# Designing a minibinder for eukaryotic translation initiation factor 5A

The target is eukaryotic translation initiation factor 5A from Plasmodiophoridae.

Target sequence: MADESSENASKMTPIKAGSLKKGGYLQIKGHPCKIMSMSTSKTGKHGHAKMNIVGVDVLTSKKYEDMTPTSHTVMVPIVTKTEFQVIDIADGYVHIMDEDGTPIEDVKLPEDELGTQIQEAFEAGDKDVLVTVLQAPEGEDANQANWVRMIVSFKTVGQ

Starting binder: DINDERIISQFIRFFDYFVRYRARRRRRRRRGNRRYDRRREAERREKILRRIFRIMRRLLQQQ

A model of the two together, with the target as the first chain:
């Protein structure tokens, strides 16, 4: 029998909240977060244990908190960092080619010092520029979440 | 065989990117960059092509 849910499993993985670990990932209010702290509390004689979880969004560095029962199913985002060679920089976007050879043209050039350094290294033209792209899902629902890509660092290599 | 199909698919995707890139540059030249240095644009296209070939060669070596 075909597993119809497998089409969307690549963005997030369901897990019981009680199985989460500090330093791991958790989707908090639709944001892919790295778990910074966790505490457990019990509420009354008949209540389930609840976890207070503090995470930092890997894309924005904003802090988010969630309180969830340890028996509750939560989503763990798939977060990757991958190095890609820059093909071109045009209109504030960086063009890369994924591992299958598919062009990706919608990765924003950072607007800060990092973006300036990438632009300058690319315009020098004497070395290949490789960017490290962080990829994580944005959204609460695994079926409706969208991949977000962000450049977090770069290096140059000889041609 | 599976490597051949993967390589062919990569070439098709590369060709599609390059065709779209050339179309975008032609439109810019017509709209407001008329008389822009054709030699510089040709050099840019060649550099892009060479980068793509280095990427493709690296992928072939990882088979």

Nothing here rests on binding measurements: every structure and every outcome is a computed prediction.

## Helix 1 and binder position 51

The first variant, R13A+Y17R+R24Y, is less likely to bind than the starting design, by the model. In the starting binder, helix 1 residue R13 hydrogen-bonds to target T102 and the backbone of D100. Binder Y17 rests against target I87, H95, P103 and E105 and hydrogen-bonds to H95, while binder R24 forms a salt bridge with target E105. The variant has no reliable predicted placement, and the loss cannot be assigned to one mutation.

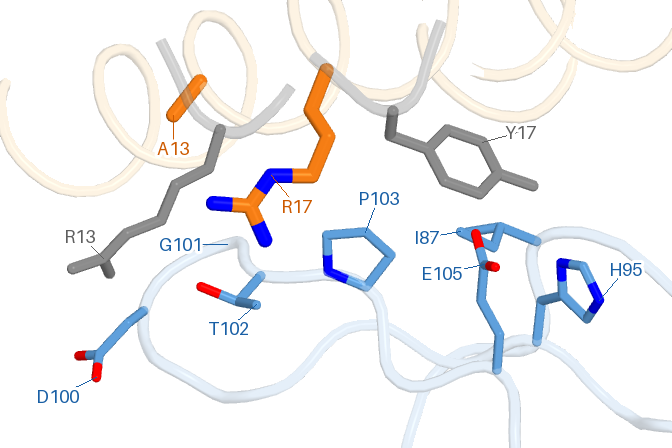
Y17R and R13A near target H95, D100, T102 and P103, with old side chains in gray, new ones in orange and target residues in blue. These views use one predicted model apiece and draw its polar contacts as dashes; the discussion ignores those that don't recur across predictions.

Y17F+R51E is expected to reduce affinity sharply relative to the start, still the running best. Phenylalanine keeps the ring but lacks the hydroxyl for hydrogen bonding to target H95. On helix 2, binder R51 lies against target I87 and F122 and hydrogen-bonds to the I87 backbone; glutamate is shorter and oppositely charged. Either change could explain why no clear binding mode emerges.

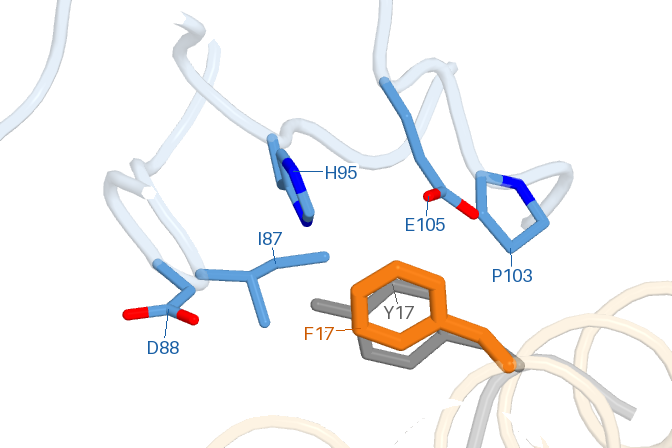
Y17F, overlaid on the earlier pose, beside target I87, H95, P103 and E105.

With R13F+Y17L+R51N, the model finds binding much less likely and settles on no arrangement. Phenylalanine cannot make binder R13's side-chain hydrogen bonds, leucine lacks the ring and hydroxyl of Y17, and asparagine has little of R51's reach. Their separate costs are unknown.

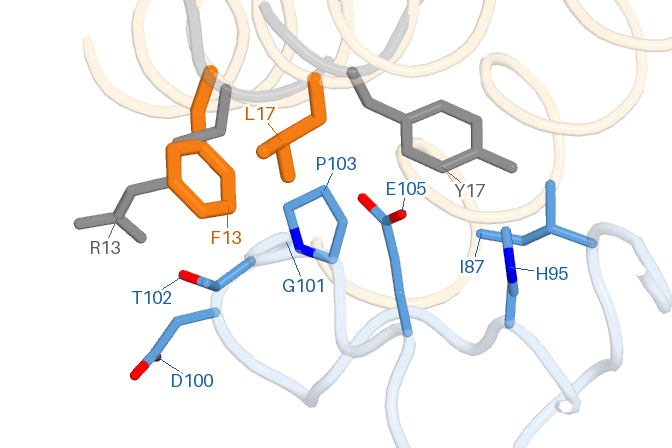
Y17L and R13F, overlaid on the earlier pose, near target H95, D100, T102 and P103.

## Polar contacts along both helices

R58W is expected to reduce affinity. Binder R58, late in helix 2, hydrogen-bonds to target Q85, and with tryptophan there the complex becomes uncertain. A flexible polar side chain probably suits this spot better than a bulky ring.

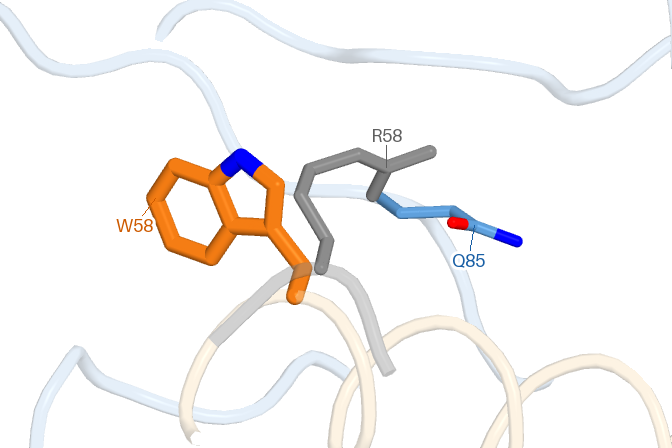
R58W beside target Q85.

On its own, Y17L makes binding less likely, by the model, and leaves the binder's position unresolved. Leucine is still hydrophobic, so hydrophobicity alone seems insufficient. Tyrosine presumably earns its place by laying a flat ring against target H95 and P103 while also offering a hydrogen bond.

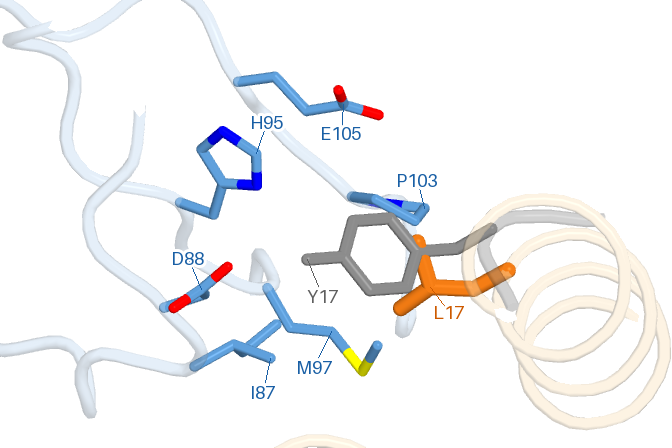
Y17L, overlaid on the earlier pose, near target I87, H95, P103 and E105.

Reduced affinity is expected for Q10E+R24H+L59V, which yields no dependable complex. Binder Q10 touches target D100 and G101 and hydrogen-bonds to the D100 backbone, so glutamate would bring a negative charge up to an acidic loop. Histidine is a poor substitute in binder R24's salt bridge to target E105, and binder L59 only grazes target E99 and G101. The charge changes are plausible causes, but neither is isolated.

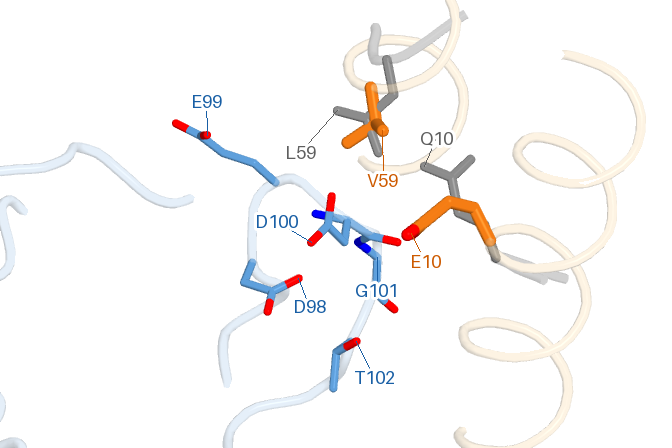
Q10E and L59V, overlaid on the earlier pose, by target E99, D100 and G101.

Y17M+R51Q+R58P is far less likely to bind, by the model. It replaces the binder side chains that hydrogen-bond to target H95, I87 and Q85, and proline may also distort helix 2. With no trustworthy structure, these effects cannot be separated.

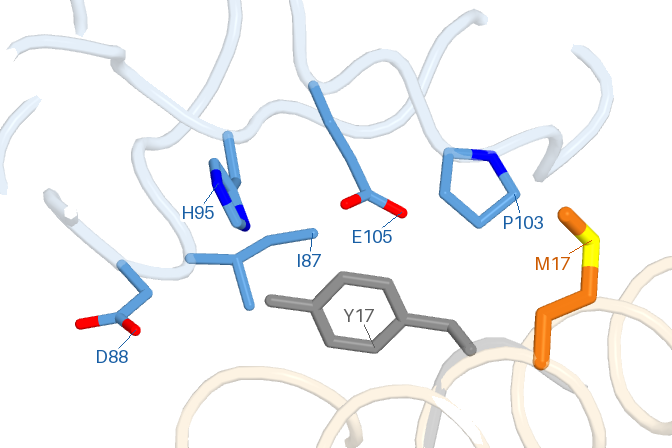
Y17M, overlaid on the earlier pose, near target I87, H95, P103 and E105.

## The strands around target I87

The single mutation I52R is expected to reduce affinity greatly. Binder I52 sits against target I87 and M97, two hydrophobic side chains on the strands. Arginine would put a long, charged group on that patch, a likely reason the model cannot place the binder with confidence.

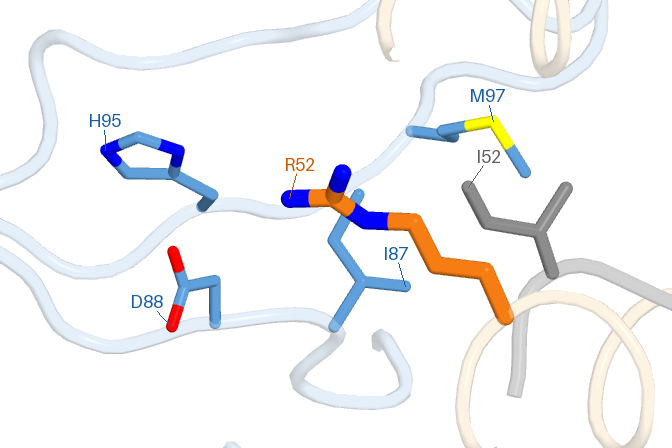
I52R near target I87, D88, H95 and M97.

For R6Y+Y17N, the model rates binding less likely and offers no firm geometry. Tyrosine cannot keep binder R6's salt bridge to target D100. Asparagine can hydrogen-bond, but is probably too small to cover the target surface from I87 to P103 as binder Y17 does. Either loss may matter.

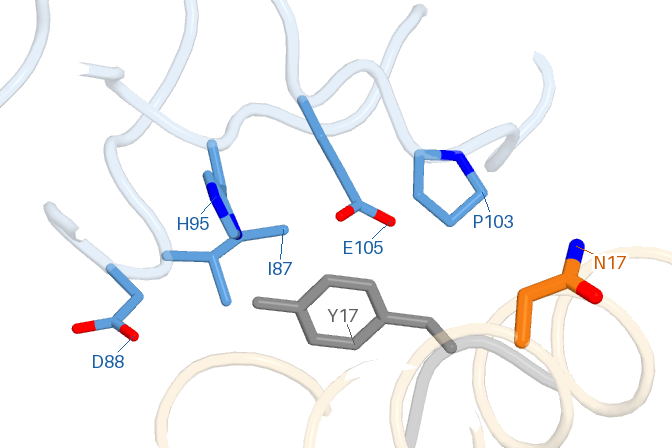
Y17N, overlaid on the earlier pose, near target I87, H95, P103 and E105.

R51D alone brings a large expected reduction in affinity, and the docking becomes uncertain. Arginine seems to do two jobs here: its long stem covers target I87 and F122, and its tip can donate a hydrogen bond to the I87 backbone. Aspartate is suited to neither, and adds negative charge near target D128.

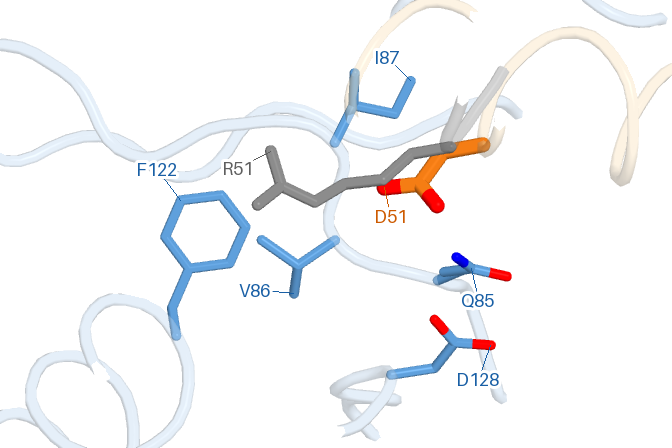
R51D near target Q85, I87, F122 and D128.

R51E+R58M is less likely to bind, by the model, and also lacks a convincing placement. Neither new side chain can donate hydrogen bonds as the binder's arginines do at target I87 and Q85. The starting contacts do not explain why this pair costs less than R51D alone.

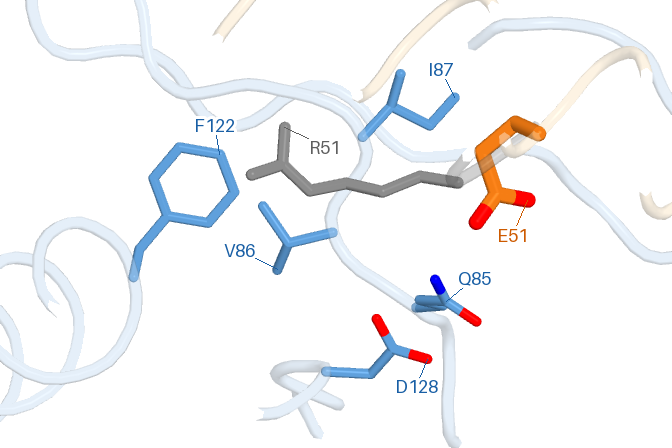
R51E, overlaid on the earlier pose, near target Q85, I87, F122 and D128.

## The target's D100 loop

R13E leaves expected affinity about unchanged, so the starting design remains the running best. Binder E13 gives up the hydrogen bonds to target D100 and T102 and instead rests against G101, T102 and P103. Binder I52 also loses contact with target M97. Apparently neither the positive charge nor those hydrogen bonds are essential at position 13 in this design.

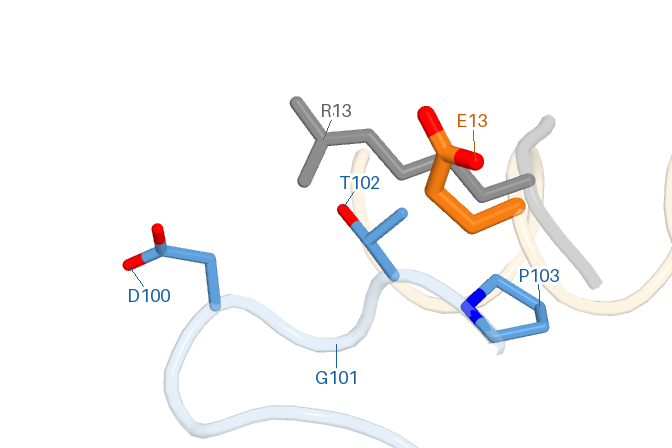
R13E beside target D100, G101, T102 and P103.

Q10A+R13K+L59I is expected to enhance affinity, and becomes the running best. Binder A10 loses glutamine's hydrogen bond and only brushes target D100. Binder K13 keeps both of arginine's hydrogen bonds and adds contact with target G101, while binder I59 sits against target E99, which leucine hardly reached. The loop may fit more snugly, though no single mutation can take the credit.

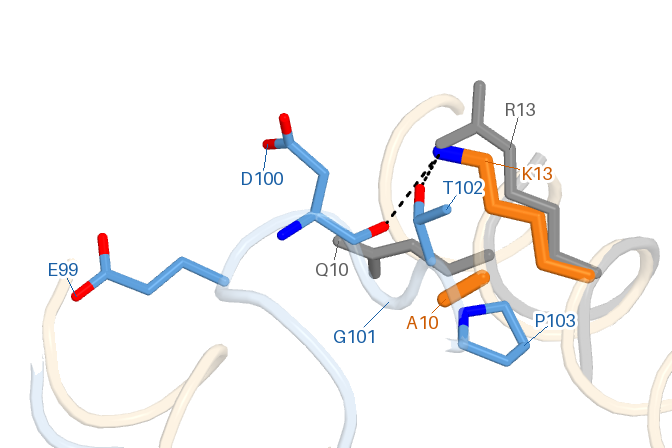
R13K and Q10A by target E99, D100, G101 and T102.

## The surface from target D88 to P103

By the model, R44I makes binding much less likely than for the new running best. Binder R44, on helix 2, forms a salt bridge with target D88 and a hydrogen bond to the I89 backbone. Isoleucine can make neither, and no well-defined complex results, suggesting that this polar contact helps locate the helix.

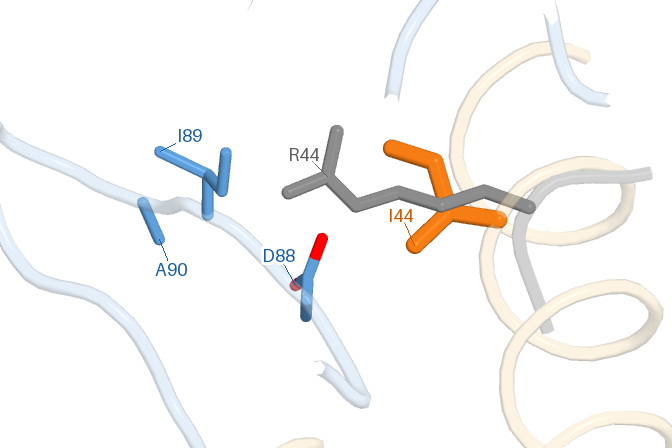
R44I beside target D88, I89 and A90.

Enhanced affinity is expected from F14W, which is carried forward. Binder F14, on helix 1, has no consistent contact with the target. Tryptophan reaches target I87, H95, I96, M97 and P103 and hydrogen-bonds to the G101 backbone. Its larger ring probably fills unused space on a largely hydrophobic patch, with the indole NH supplying the polar bond.

Neighbouring contacts adjust. Binder A10, I55 and M56 now meet target G101, D128 and M97, respectively, while binder K13 leaves target G101 and binder Y17 leaves target I87.

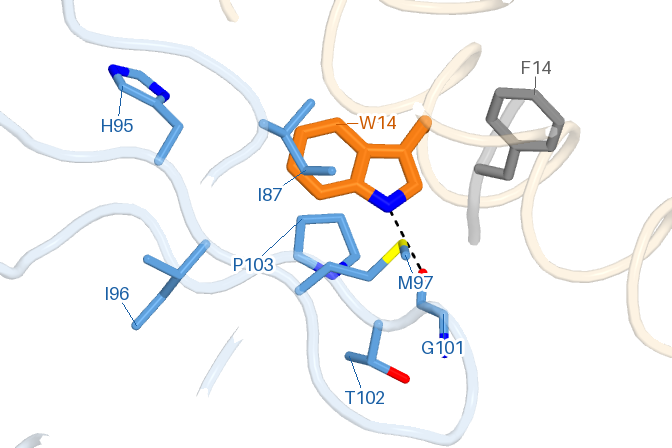
F14W among target I87, H95, I96, M97, G101 and P103.

## Helix 1 along target G101 to P103

K13R+Y17R+M56A is far less likely to bind than the running best, by the model. The binder shifts on the target, and its R13 makes no lasting contact. Binder R17 abandons the tyrosine's site at target H95, P103 and E105 for D100 and G101, while binder A56 loses methionine's contacts with target M97, D100 and G101.

Binder I52 also leaves target I87, and a new salt bridge from binder R22 to target D88 does not compensate. Since arginine serves at position 13 in the starting design, the other two mutations are the likelier causes.

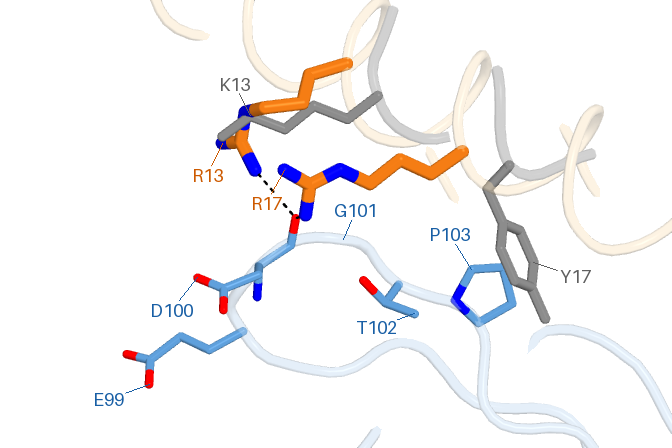
Y17R and K13R near target D100, G101, T102 and P103, with the old binder overlaid on the new pose.

K13Y is expected to reduce affinity steeply. Binder Y13 still touches target T102 and P103 but loses lysine's hydrogen bonds to D100 and T102, and binder I59 parts from target E99. R13E shed the same bonds at no clear cost in an earlier design, so they are an incomplete explanation. A rigid ring may fit this loop poorly, especially next to binder W14.

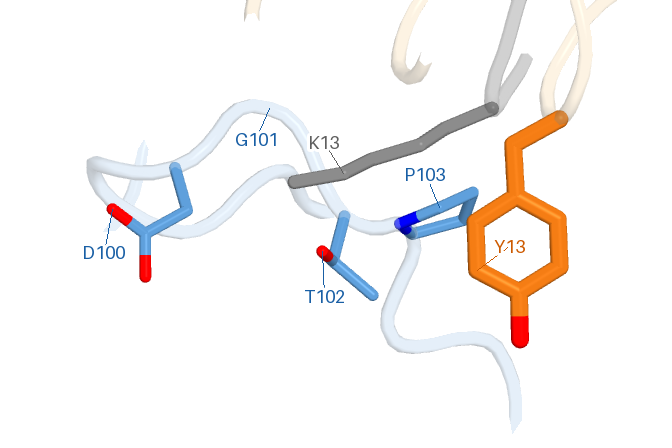
K13Y beside target D100, G101, T102 and P103.

## The patch around target M97

The model considers W14S+R44Q+I55M less likely to bind. Binder S14 retains only target M97 from tryptophan's broad footprint, and binder Q44 no longer holds target D88 or I89. On helix 2, binder M55 keeps target Q85 and M97 but loses D128. Binder R28 gains a salt bridge to target D91, evidently not enough. The single mutations at positions 14 and 44 suggest that both losses contribute.

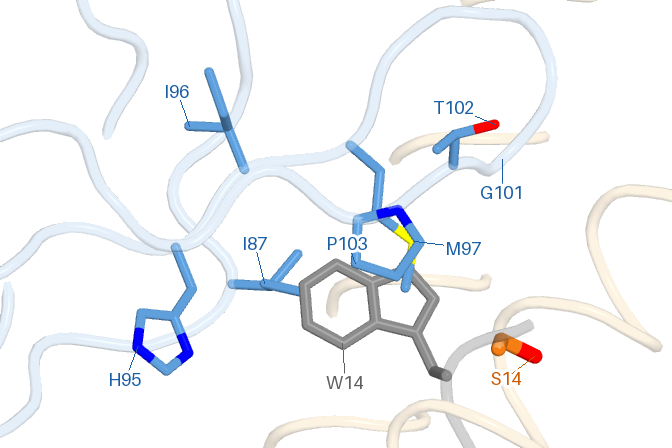
W14S near target I87, H95, M97, G101 and P103.

I52V+I55A is expected to enhance affinity, and replaces the running best. Binder V52 keeps the contacts with target I87 and M97. Binder A55 still touches target Q85 and M97, though no longer D128, and the binder backbone at positions 51 and 55 now hydrogen-bonds to Q85. Smaller side chains may let helix 2 settle closer, although the two mutations are not tested apart.

Elsewhere, binder R6 gains a hydrogen bond to the target E99 backbone, and binder Y17 gains one to target D88. Binder W14 and M56 lose touch with target H95 and G101, respectively.

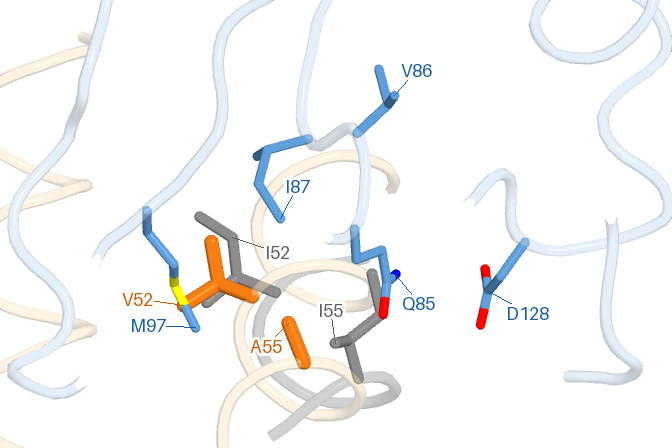
I55A and I52V near target Q85, I87, M97 and D128.

## The assembled interface

The best design overall carries Q10A+R13K+F14W+I52V+I55A+L59I. By the model, it is far more likely to bind than the starting design, and its interface is confidently predicted.

Final binder: DINDERIISAFIKWFDYFVRYRARRRRRRRRGNRRYDRRREAERREKILRRVFRAMRRILQQQ

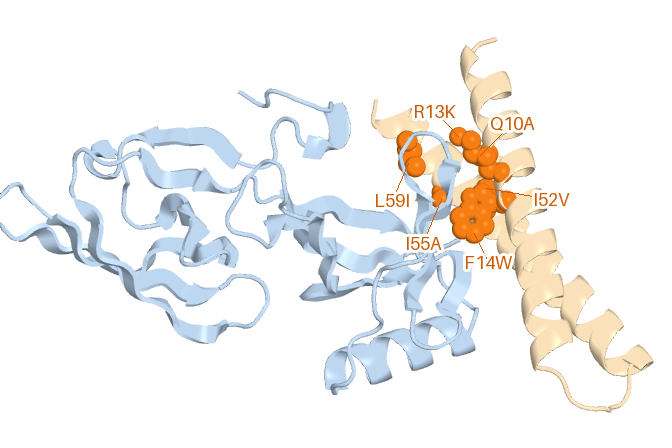
The whole final complex, with the target in pale blue, the binder in pale orange and side chains that differ from the start as orange spheres.

## What the target wants from a binder

The predictions favor a hydrophobic center over target I87, M97 and P103. Tryptophan at binder position 14 covers it and hydrogen-bonds to the target G101 backbone. Tyrosine at binder position 17 adds a ring and hydrogen bonds at target H95 and D88. Compact nonpolar residues, valine and alanine, are favored as a pair at binder positions 52 and 55.

Around that center, the predictions favor long polar side chains: binder R44 for target D88, binder R51 for target I87 and F122, and binder R58 for target Q85 and D128. Binder R20, R28 and R54 make further salt bridges but are not tested. At the target's D100 loop, binder A10, K13 and I59 are favored as a set, and position 13 seems to prefer a flexible side chain over any particular charge.

The predictions argue against arginine at binder position 52, acidic residues at 51, isoleucine at 44, and bulky rings at 13 or 58. They also discourage replacing binder Y17, since every variant that does so fares worse, although only leucine is tested alone.